# Editing a nanobody against the toxin RelE

The starting design was a 122-residue nanobody (VHH), modelled with its CDR1 and CDR2 loops against a helix of the target and its CDR3 on a neighboring hydrophobic patch. The target was RelE from Alphaproteobacteria, the cytotoxic translational repressor of a toxin-antitoxin system.

Target sequence: MEYTLCFSKTSLKNLVKIFANKRKVILEKLEQLRLDPYKTNNNIKKLIGYDAYRLRVGDYRVIYKINQGRLEILVINIDVRGEVYK

Starting nanobody: EVQLVESGGGLVQPGGSLRLSCAASGFTFDDYFMSWVRQAPGKGLEWIGRIGPLGTTSYNPSLKSLVTISRDNSKNTLYLQMNSLRAEDTATYYCARISLLIISNPFGFDIWGQGTTVTVSS

Computed backbone of the complex, before any changes:
């Protein structure tokens, strides 16, 4: 059984703003996540108080949820760290 | 001009093996997921699998024991190794580039090759 990656509008909007050399790494890590979403990974943390996870890719943070019943991984947001993005 | 050109097709006996190549030009090959798709005569498209820029592969579960996708980024070339071929594997085989910018799905296909034909026959 394989999960499907789904992307929120926010995550897609942020993803297209990321330079191609960094975006390819994020997408590759998301493909690896899709193939085995529960594999032990030191770059993944469950977010305290939320039904969501954070995947670290370099300076980027990917927030996602897993819907086990639908076999879906919803990428909610990709945090495009600039030191002062507010 | 962005191009994908498949080669290596031909006639092969059942049980045989074949490696297809896809030469890419006109874009930064290293940045893209790439995919193989096939179409048997009179049938629809069947997805074979894809490979990420750093080598992560995923496959159609019905085909995963028969095929291996690889890439050589230094040669801008995508490969499909097929083993234990059967008559049902007779098809035109296409390589495709996965768009990173299609708004609703970053894994959609935007560029296709013209295909190479594999015939598996005794």
């Amino acid at each position: 059984m394989e999960y499907t990656l789904c992307f929120s509008k926010t995550s897609l909007k942020n993803l297209v703003k990321i330079f191609a050399n960094k975006r390819k790494v994020i997408l590759e890590k998301l493909e690896q996540l899709r193939l085995d979403p529960y594999k032990t990974n030191n770059n993944i943390k469950k977010l305290i108080g939320y039904d969501a996870y954070r995947l670290r890719v370099g300076d980027y943070r990917v927030i996602y949820k897993i819907n086990q019943g639908r076999l879906e991984i919803l990428v909610i947001n990709i945090d495009v760290r600039g030191e002062v993005y507010k | 001009e962005v191009q994908l050109v498949e080669s290596g097709g031909g006639l092969v006996q059942p049980g045989g093996s074949l490696r297809l190549s896809c030469a890419a030009s006109g874009f930064t090959f290293d940045d893209y997921f790439m995919s193989w798709v096939r179409q048997a005569p009179g049938k629809g498209l069947e997805w074979i699998g894809r490979i990420g820029p750093l080598g992560t592969t995923s496959y159609n579960p019905s085909l995963k024991s028969l095929v291996t996708i690889s890439r050589d980024n230094s040669k801008n070339t995508l490969y499909l190794q097929m083993n234990s071929l059967r008559a049902e594997d007779t098809a035109t085989y296409y390589c495709a580039r996965i768009s990173l910018l299609i708004i609703s799905n970053p894994f959609g296909f935007d560029i296709w090759g013209q295909g190479t034909t594999v015939t598996v026959s005794s």

Numbering is sequential along each chain and follows no antibody scheme. All structures and changes in binding were computed, not measured.

In CDR2, the backbone of Leu54, Gly55 and Thr56 hydrogen-bonded to target Glu28. Salt bridges flanked this loop, joining binder Asp31 to target Lys24 and binder Arg50 to target Glu31, while binder Phe33 lay against the same helix. In CDR3, Leu100, Leu101, Pro106 and Phe107 covered the target's Leu5, Phe7, Leu12, Val16 and Leu27.

Each mutant was made from, and compared with, the baseline, meaning the best design up to that point. All edits were to the nanobody.

## Ser99Asn

Ser99Asn ranked far lower than the starting design. The serine, in CDR3, had no stable contact with the target, yet with asparagine the nanobody could not be placed reliably. The contacts did not explain this, though a larger side chain may have disturbed the loop.

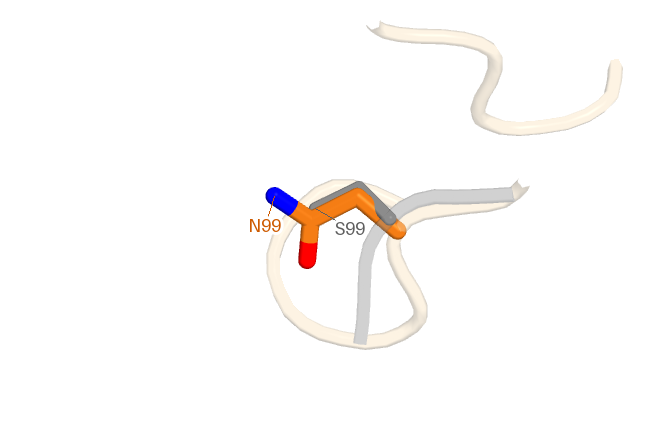
Ser99Asn laid onto the baseline pose, with the old side chain gray and the new one orange; target residues, blue in other close-ups, are too distant to appear. Each close-up shows one of several predicted models, with close polar atoms joined by dashes; the discussion ignores those that don't recur across predictions.

## Thr56Val + Thr57Asn

The calculation strongly disfavored Thr56Val + Thr57Asn. Thr56 had hydrogen-bonded to target Glu28 and Gln32, whereas Thr57 only grazed target Leu35. The mutant had no dependable binding mode. Valine keeps threonine's shape but lacks its hydroxyl, so lost hydrogen bonds were a plausible cause, although neither edit was tested alone.

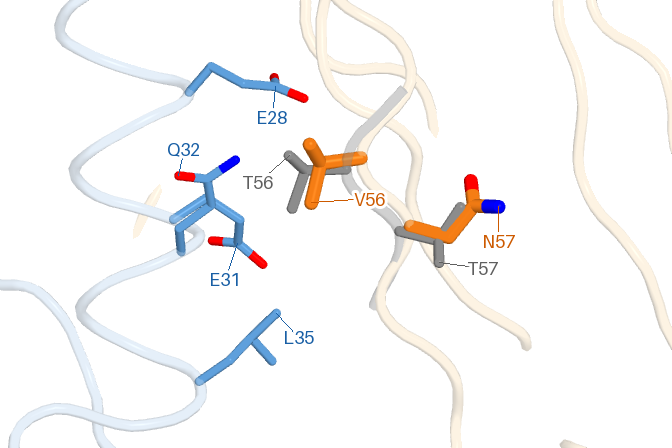
Thr56Val + Thr57Asn, with target Glu28, Glu31, Gln32 and Leu35.

## Thr57Pro + Tyr59Leu

Thr57Pro + Tyr59Leu underperformed badly in silico. Thr57 had been marginal to the interface and Tyr59 had no persistent target contact, but the mutant's placement was uncertain. Proline restricts the backbone and might have distorted CDR2, or the loop might have needed the tyrosine for support.

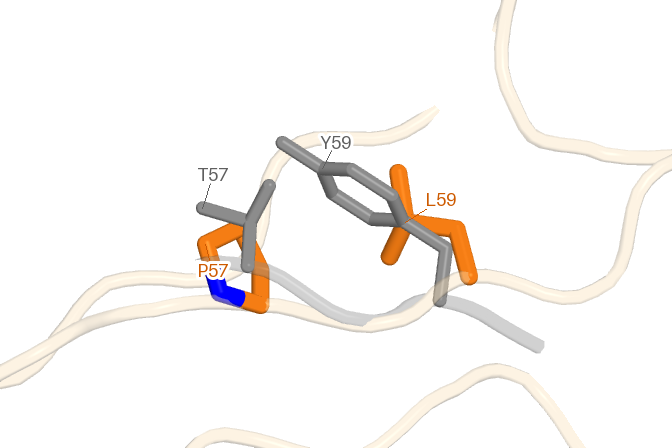
Thr57Pro + Tyr59Leu, with no target residue near enough to draw.

## Pro53Ala

Pro53Ala ranked higher and became the baseline. Alanine kept proline's packing against target Lys24 and added a backbone hydrogen bond to target Glu28. Proline has no amide hydrogen, so replacing it probably helped by offering the carboxylate another donor. Binder Asp31 also gained packing against target Ala20.

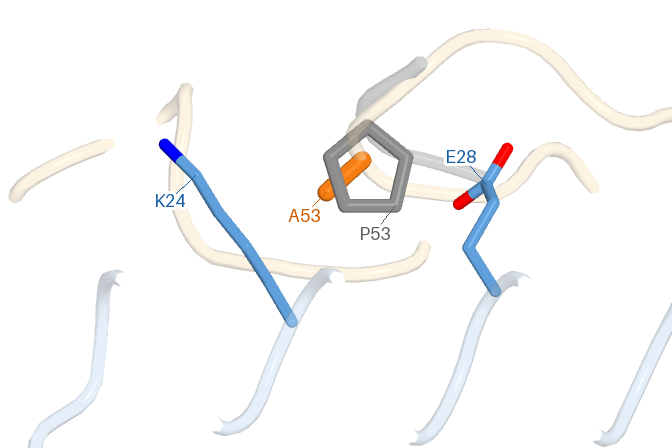
Pro53Ala, with target Lys24 and Glu28.

## Ala53Lys + Leu54Tyr

Ala53Lys + Leu54Tyr was predicted to be very harmful. Ala53 had rested against target Lys24 and Leu54 against target Val25 and Glu28, and no credible complex emerged once they were replaced. The new lysine may have been repelled by Lys24, or the tyrosine may have been too bulky for the helix surface.

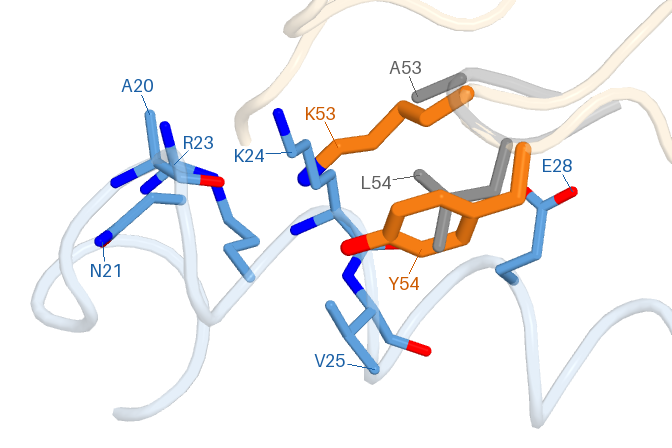
Ala53Lys + Leu54Tyr laid onto the baseline pose, with target Ala20, Asn21, Arg23, Lys24, Val25 and Glu28.

## Thr56His

Thr56His ranked far below the baseline. Threonine had fitted against target Glu28, Glu31 and Gln32, hydrogen-bonding to Glu28 and Gln32, while histidine left the nanobody's position unresolved. An imidazole can form hydrogen bonds too, but it probably could not reproduce the geometry of a compact hydroxyl.

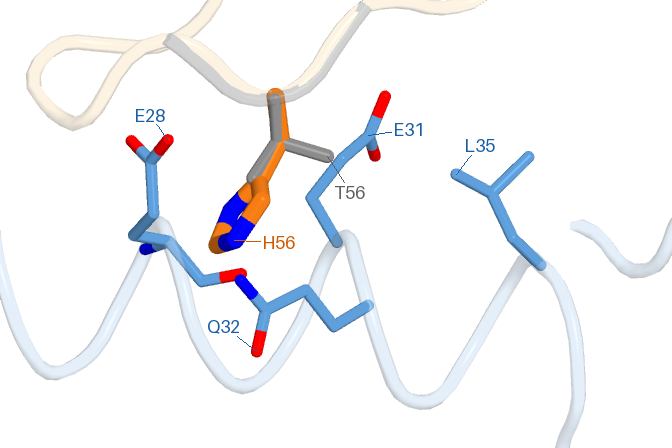
Thr56His laid onto the baseline pose, with target Glu28, Glu31, Gln32 and Leu35.

## Leu54Thr + Ser58Asp

Leu54Thr + Ser58Asp was heavily disfavored by the calculation. Leu54 had covered target Val25, and Ser58 had hydrogen-bonded to target Glu31 and Arg34. The mutant could not be positioned with confidence. Threonine offers less hydrophobic surface, and aspartate would bring extra bulk and a negative charge beside Glu31, so either edit could have been responsible.

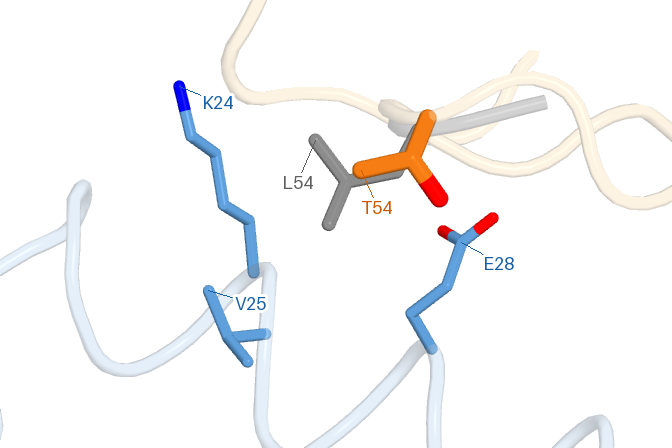
Leu54Thr laid onto the baseline pose, with target Lys24, Val25 and Glu28.

## Asp30Ser + Ile98Val

Asp30Ser + Ile98Val outperformed the baseline in silico, and both edits were carried forward alongside Pro53Ala. Position 30 in CDR1 only brushed target Lys24, before and after, and position 98 in CDR3 made no lasting target contact in either form. The contacts left the gain unexplained, and neither edit could be credited individually.

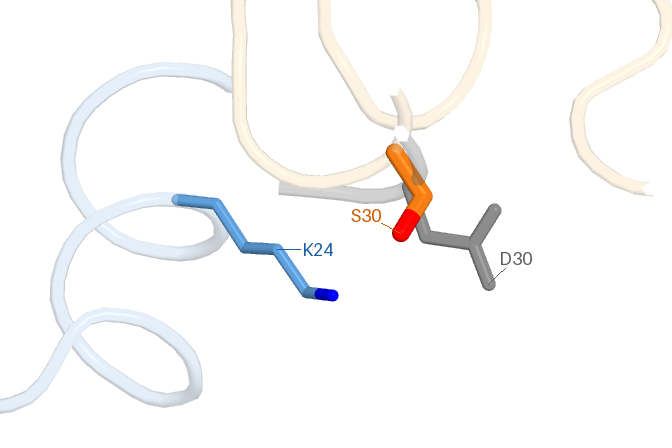
Asp30Ser, with target Lys24.

## Ser58Ala

Ser58Ala was predicted to be harmless, ranking about level with the baseline, and was not kept. Serine had hydrogen-bonded to target Glu31 and Arg34 and leaned on target Leu35, whereas alanine scarcely reached them. Those hydrogen bonds were apparently worth little, perhaps because water could satisfy the same groups.

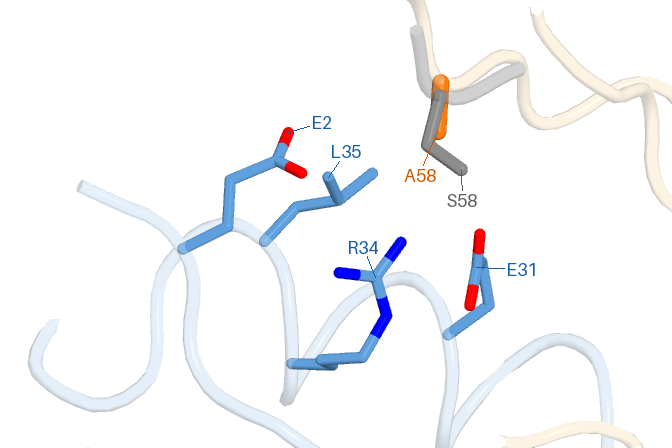
Ser58Ala, with target Glu2, Glu31, Arg34 and Leu35.

## Leu54Gly

With Leu54Gly, the design ranked far lower. Leucine had packed against target Val25 and Glu28 while its backbone bonded to Glu28, and glycine gave no trustworthy pose. Removing the side chain probably cost hydrophobic contact and loosened the loop around the glutamate. Unlike the earlier paired edits, this mutant showed that position 54 was sensitive by itself.

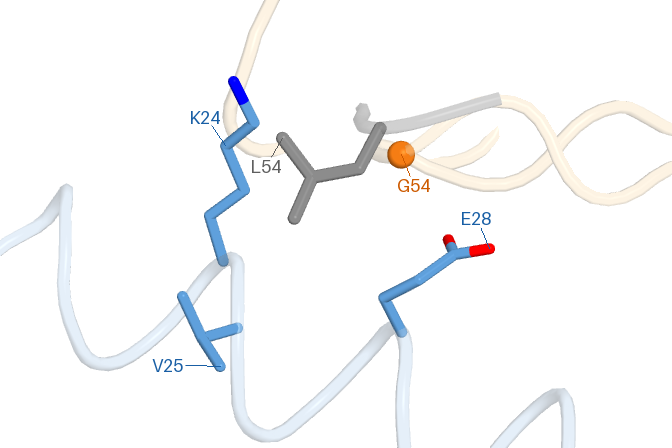
Leu54Gly, with target Lys24, Val25 and Glu28.

## Leu54Ala + Leu100Tyr

Leu54Ala + Leu100Tyr underperformed by a wide margin in silico. In the baseline, Leu54 lay on target Val25 and Leu100 sat among target Leu15, Val16 and Arg23. The mutant's interface could not be defined. Alanine may have been too short for its site, or the rigid tyrosine ring a poor fit where leucine had been.

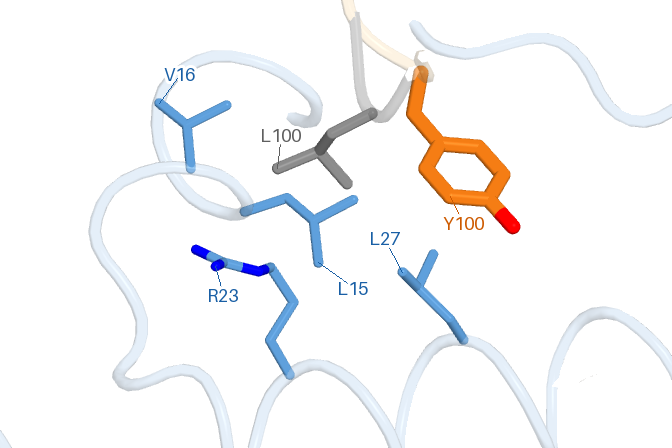
Leu100Tyr laid onto the baseline pose, with target Leu15, Val16, Arg23 and Leu27.

## Ser104Gly

The calculation was essentially indifferent to Ser104Gly, so serine stayed. This CDR3 residue had skimmed the target strand at Thr4, Leu5 and Cys6, and glycine remained in faint contact with Thr4 and Leu5. Binder Ile103 lost its packing against target Phe7 at no evident cost, suggesting some tolerance at this edge.

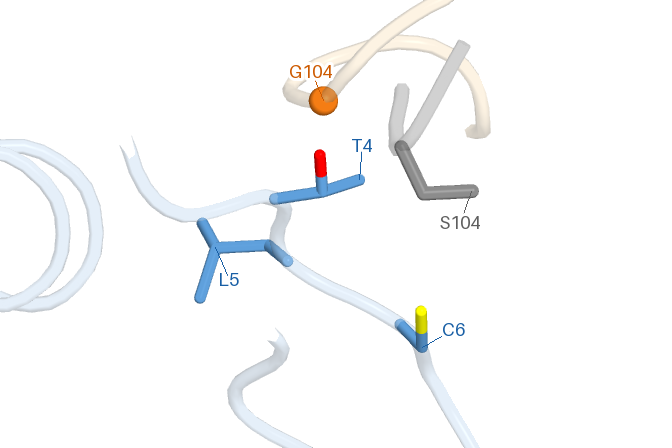
Ser104Gly, with target Thr4, Leu5 and Cys6.

## Asp31Gly

Asp31Gly was predicted to be severely harmful. The salt bridge to target Lys24 disappeared, leaving only a glancing contact. In CDR3, Leu100 also lost its packing against target Arg23, and Ile103 against target Leu27. The charge pair may therefore have helped seat the whole nanobody, besides providing local attraction.

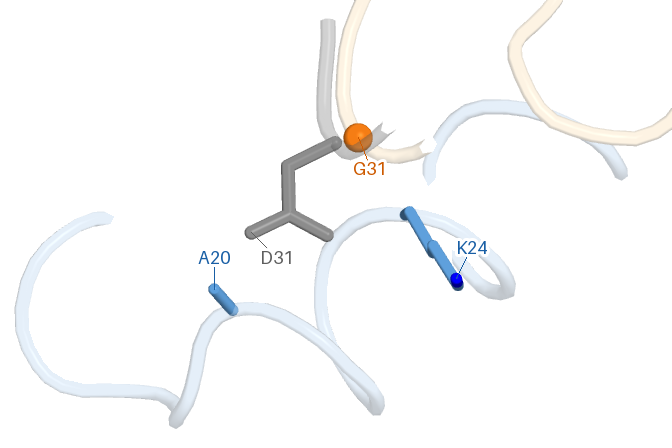
Asp31Gly, with target Ala20 and Lys24.

## Arg50His

Arg50His ranked much lower than the baseline. Arginine had formed a salt bridge with target Glu31, despite lying near the like charge of target Arg34. Histidine made only a hydrogen bond to Glu31, and binder Ser58 lost its bond to that residue and its packing against target Leu35. The salt bridge seemingly mattered more than any relief from repulsion.

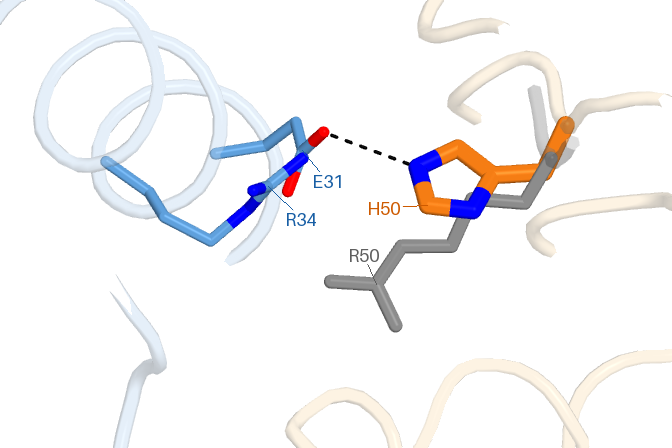
Arg50His, with target Glu31 and Arg34.

## Arg50Trp

Arg50Trp was strongly disfavored by the calculation. With a bulky, neutral ring replacing the partner of target Glu31, no convincing complex was obtained. Together with the histidine mutant, this suggested that position 50 needed arginine's positive charge and flexible reach.

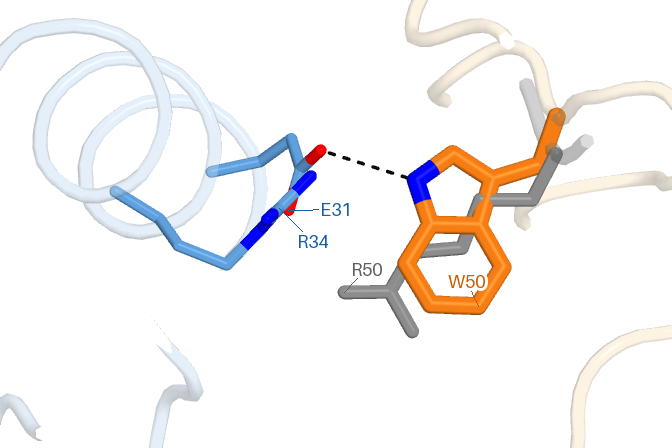
Arg50Trp, with target Glu31 and Arg34.

## Ile102Asn

Ile102Asn was predicted to be helpful and joined the baseline. Neither residue at this CDR3 position engaged the target consistently, so the contacts offered no explanation. A polar side chain may simply have suited a position without a hydrophobic partner on the target.

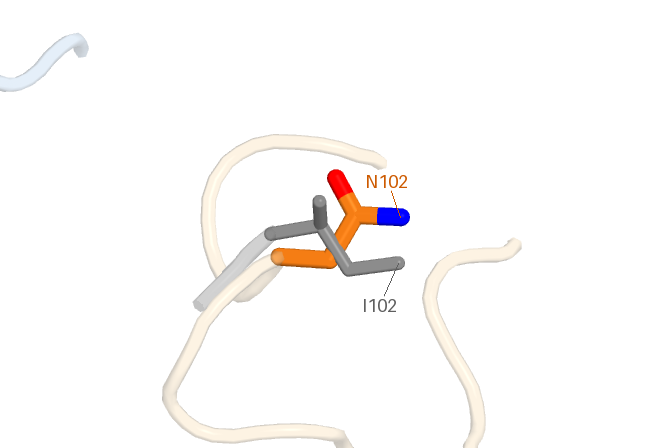
Ile102Asn, with no target residue near enough to draw.

## Gly52Tyr

Gly52Tyr fell far below the baseline in the ranking. Glycine had made only slight contact with target Glu28, just ahead of the CDR2 segment that held this glutamate. Tyrosine left the binding mode in doubt, probably because there was no room for a ring between loop and helix.

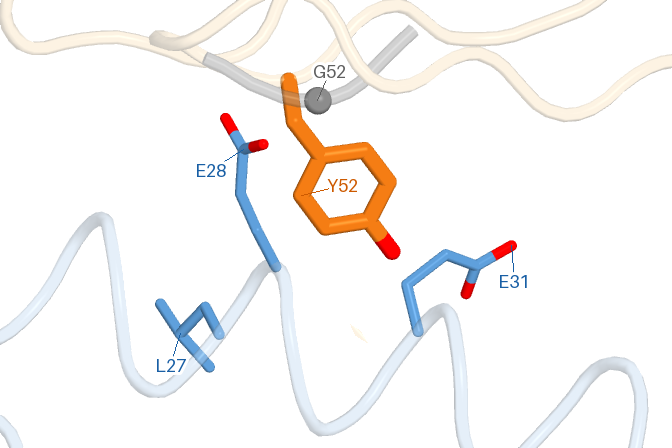
Gly52Tyr, with target Leu27, Glu28 and Glu31.

## Ser58Asn

In silico, Ser58Asn greatly underperformed. Asparagine still lay against target Leu35 but lacked the hydrogen bonds to target Glu31 and Arg34, and binder Leu101 lost its packing against target Leu12. Since alanine had given up the same bonds harmlessly, the likelier cause was a larger polar side chain shifting the interface. The earlier mutant containing Ser58Asp was consistent with that reading.

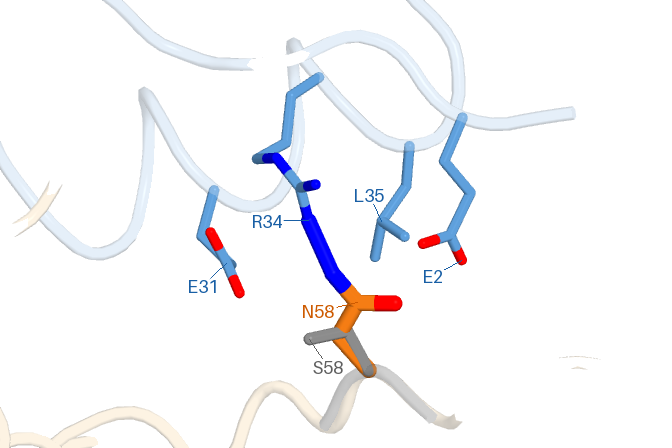
Ser58Asn, with target Glu2, Glu31, Arg34 and Leu35.

## Tyr59His

Tyr59His ranked about the same as the baseline and was not carried forward. Both rings only grazed target Glu2, as might be expected of a peripheral position able to accept another aromatic residue.

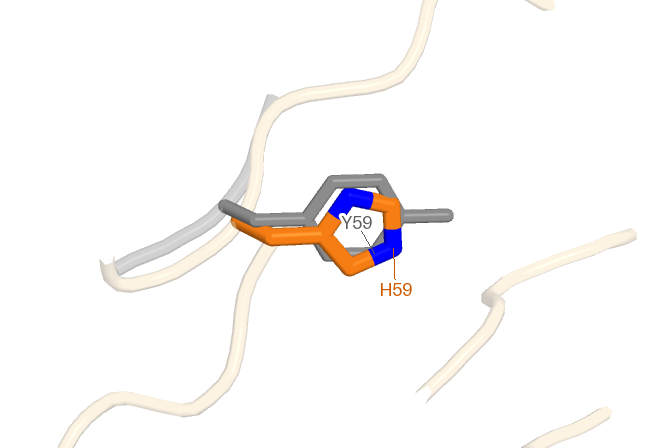
Tyr59His, with no target residue near enough to draw.

## Asp30Ser + Pro53Ala + Ile98Val + Ile102Asn

The best design overall combined these four edits and ranked far higher than the starting nanobody.

Final nanobody: EVQLVESGGGLVQPGGSLRLSCAASGFTFSDYFMSWVRQAPGKGLEWIGRIGALGTTSYNPSLKSLVTISRDNSKNTLYLQMNSLRAEDTATYYCARVSLLNISNPFGFDIWGQGTTVTVSS

Its interface was predicted with confidence. The salt bridges remained, and the backbone from Ala53 through Thr56 hydrogen-bonded to target Glu28. In CDR3, Leu100 packed against target Leu15, Val16 and Arg23, Leu101 against target Leu12, and Ile103 against target Phe7 and Leu27. Binder Ser104 hydrogen-bonded to the backbone of target Leu5.

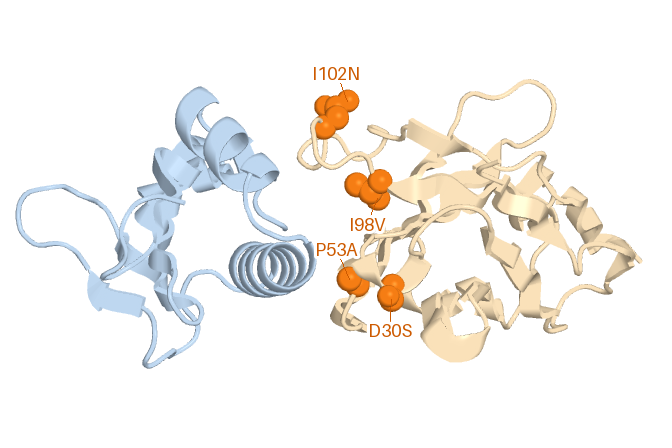
The whole final complex, with the target pale blue, the nanobody pale orange and the side chains that differ from the start as orange spheres.

## What this target wants from a binder

The predictions favored a binder that complemented the charged face of the target helix. Target Glu28 was best served by CDR2 backbone donors, with alanine preferred over proline at binder position 53. The favored loop also had glycine at 52, a hydrophobic leucine at 54 and threonine's compact hydroxyl at 56. On either side, the calculation preferred an acidic Asp31 facing target Lys24 and a long, basic Arg50 facing target Glu31. At binder position 58, small size appeared more important than hydrogen bonding.

Aliphatic residues at CDR3 positions 100, 101 and 103 covered the hydrophobic patch in the best model, although none was edited alone. Away from the main contacts, Asn102 was favored, as were Ser30 and Val98 as a pair.

The predictions argued against removing either salt bridge, placing rings at binder positions 52 or 56, enlarging Ser58 or stripping the side chain from Leu54. They also disfavored asparagine at position 99, so a lack of target contacts did not make a residue safe to edit.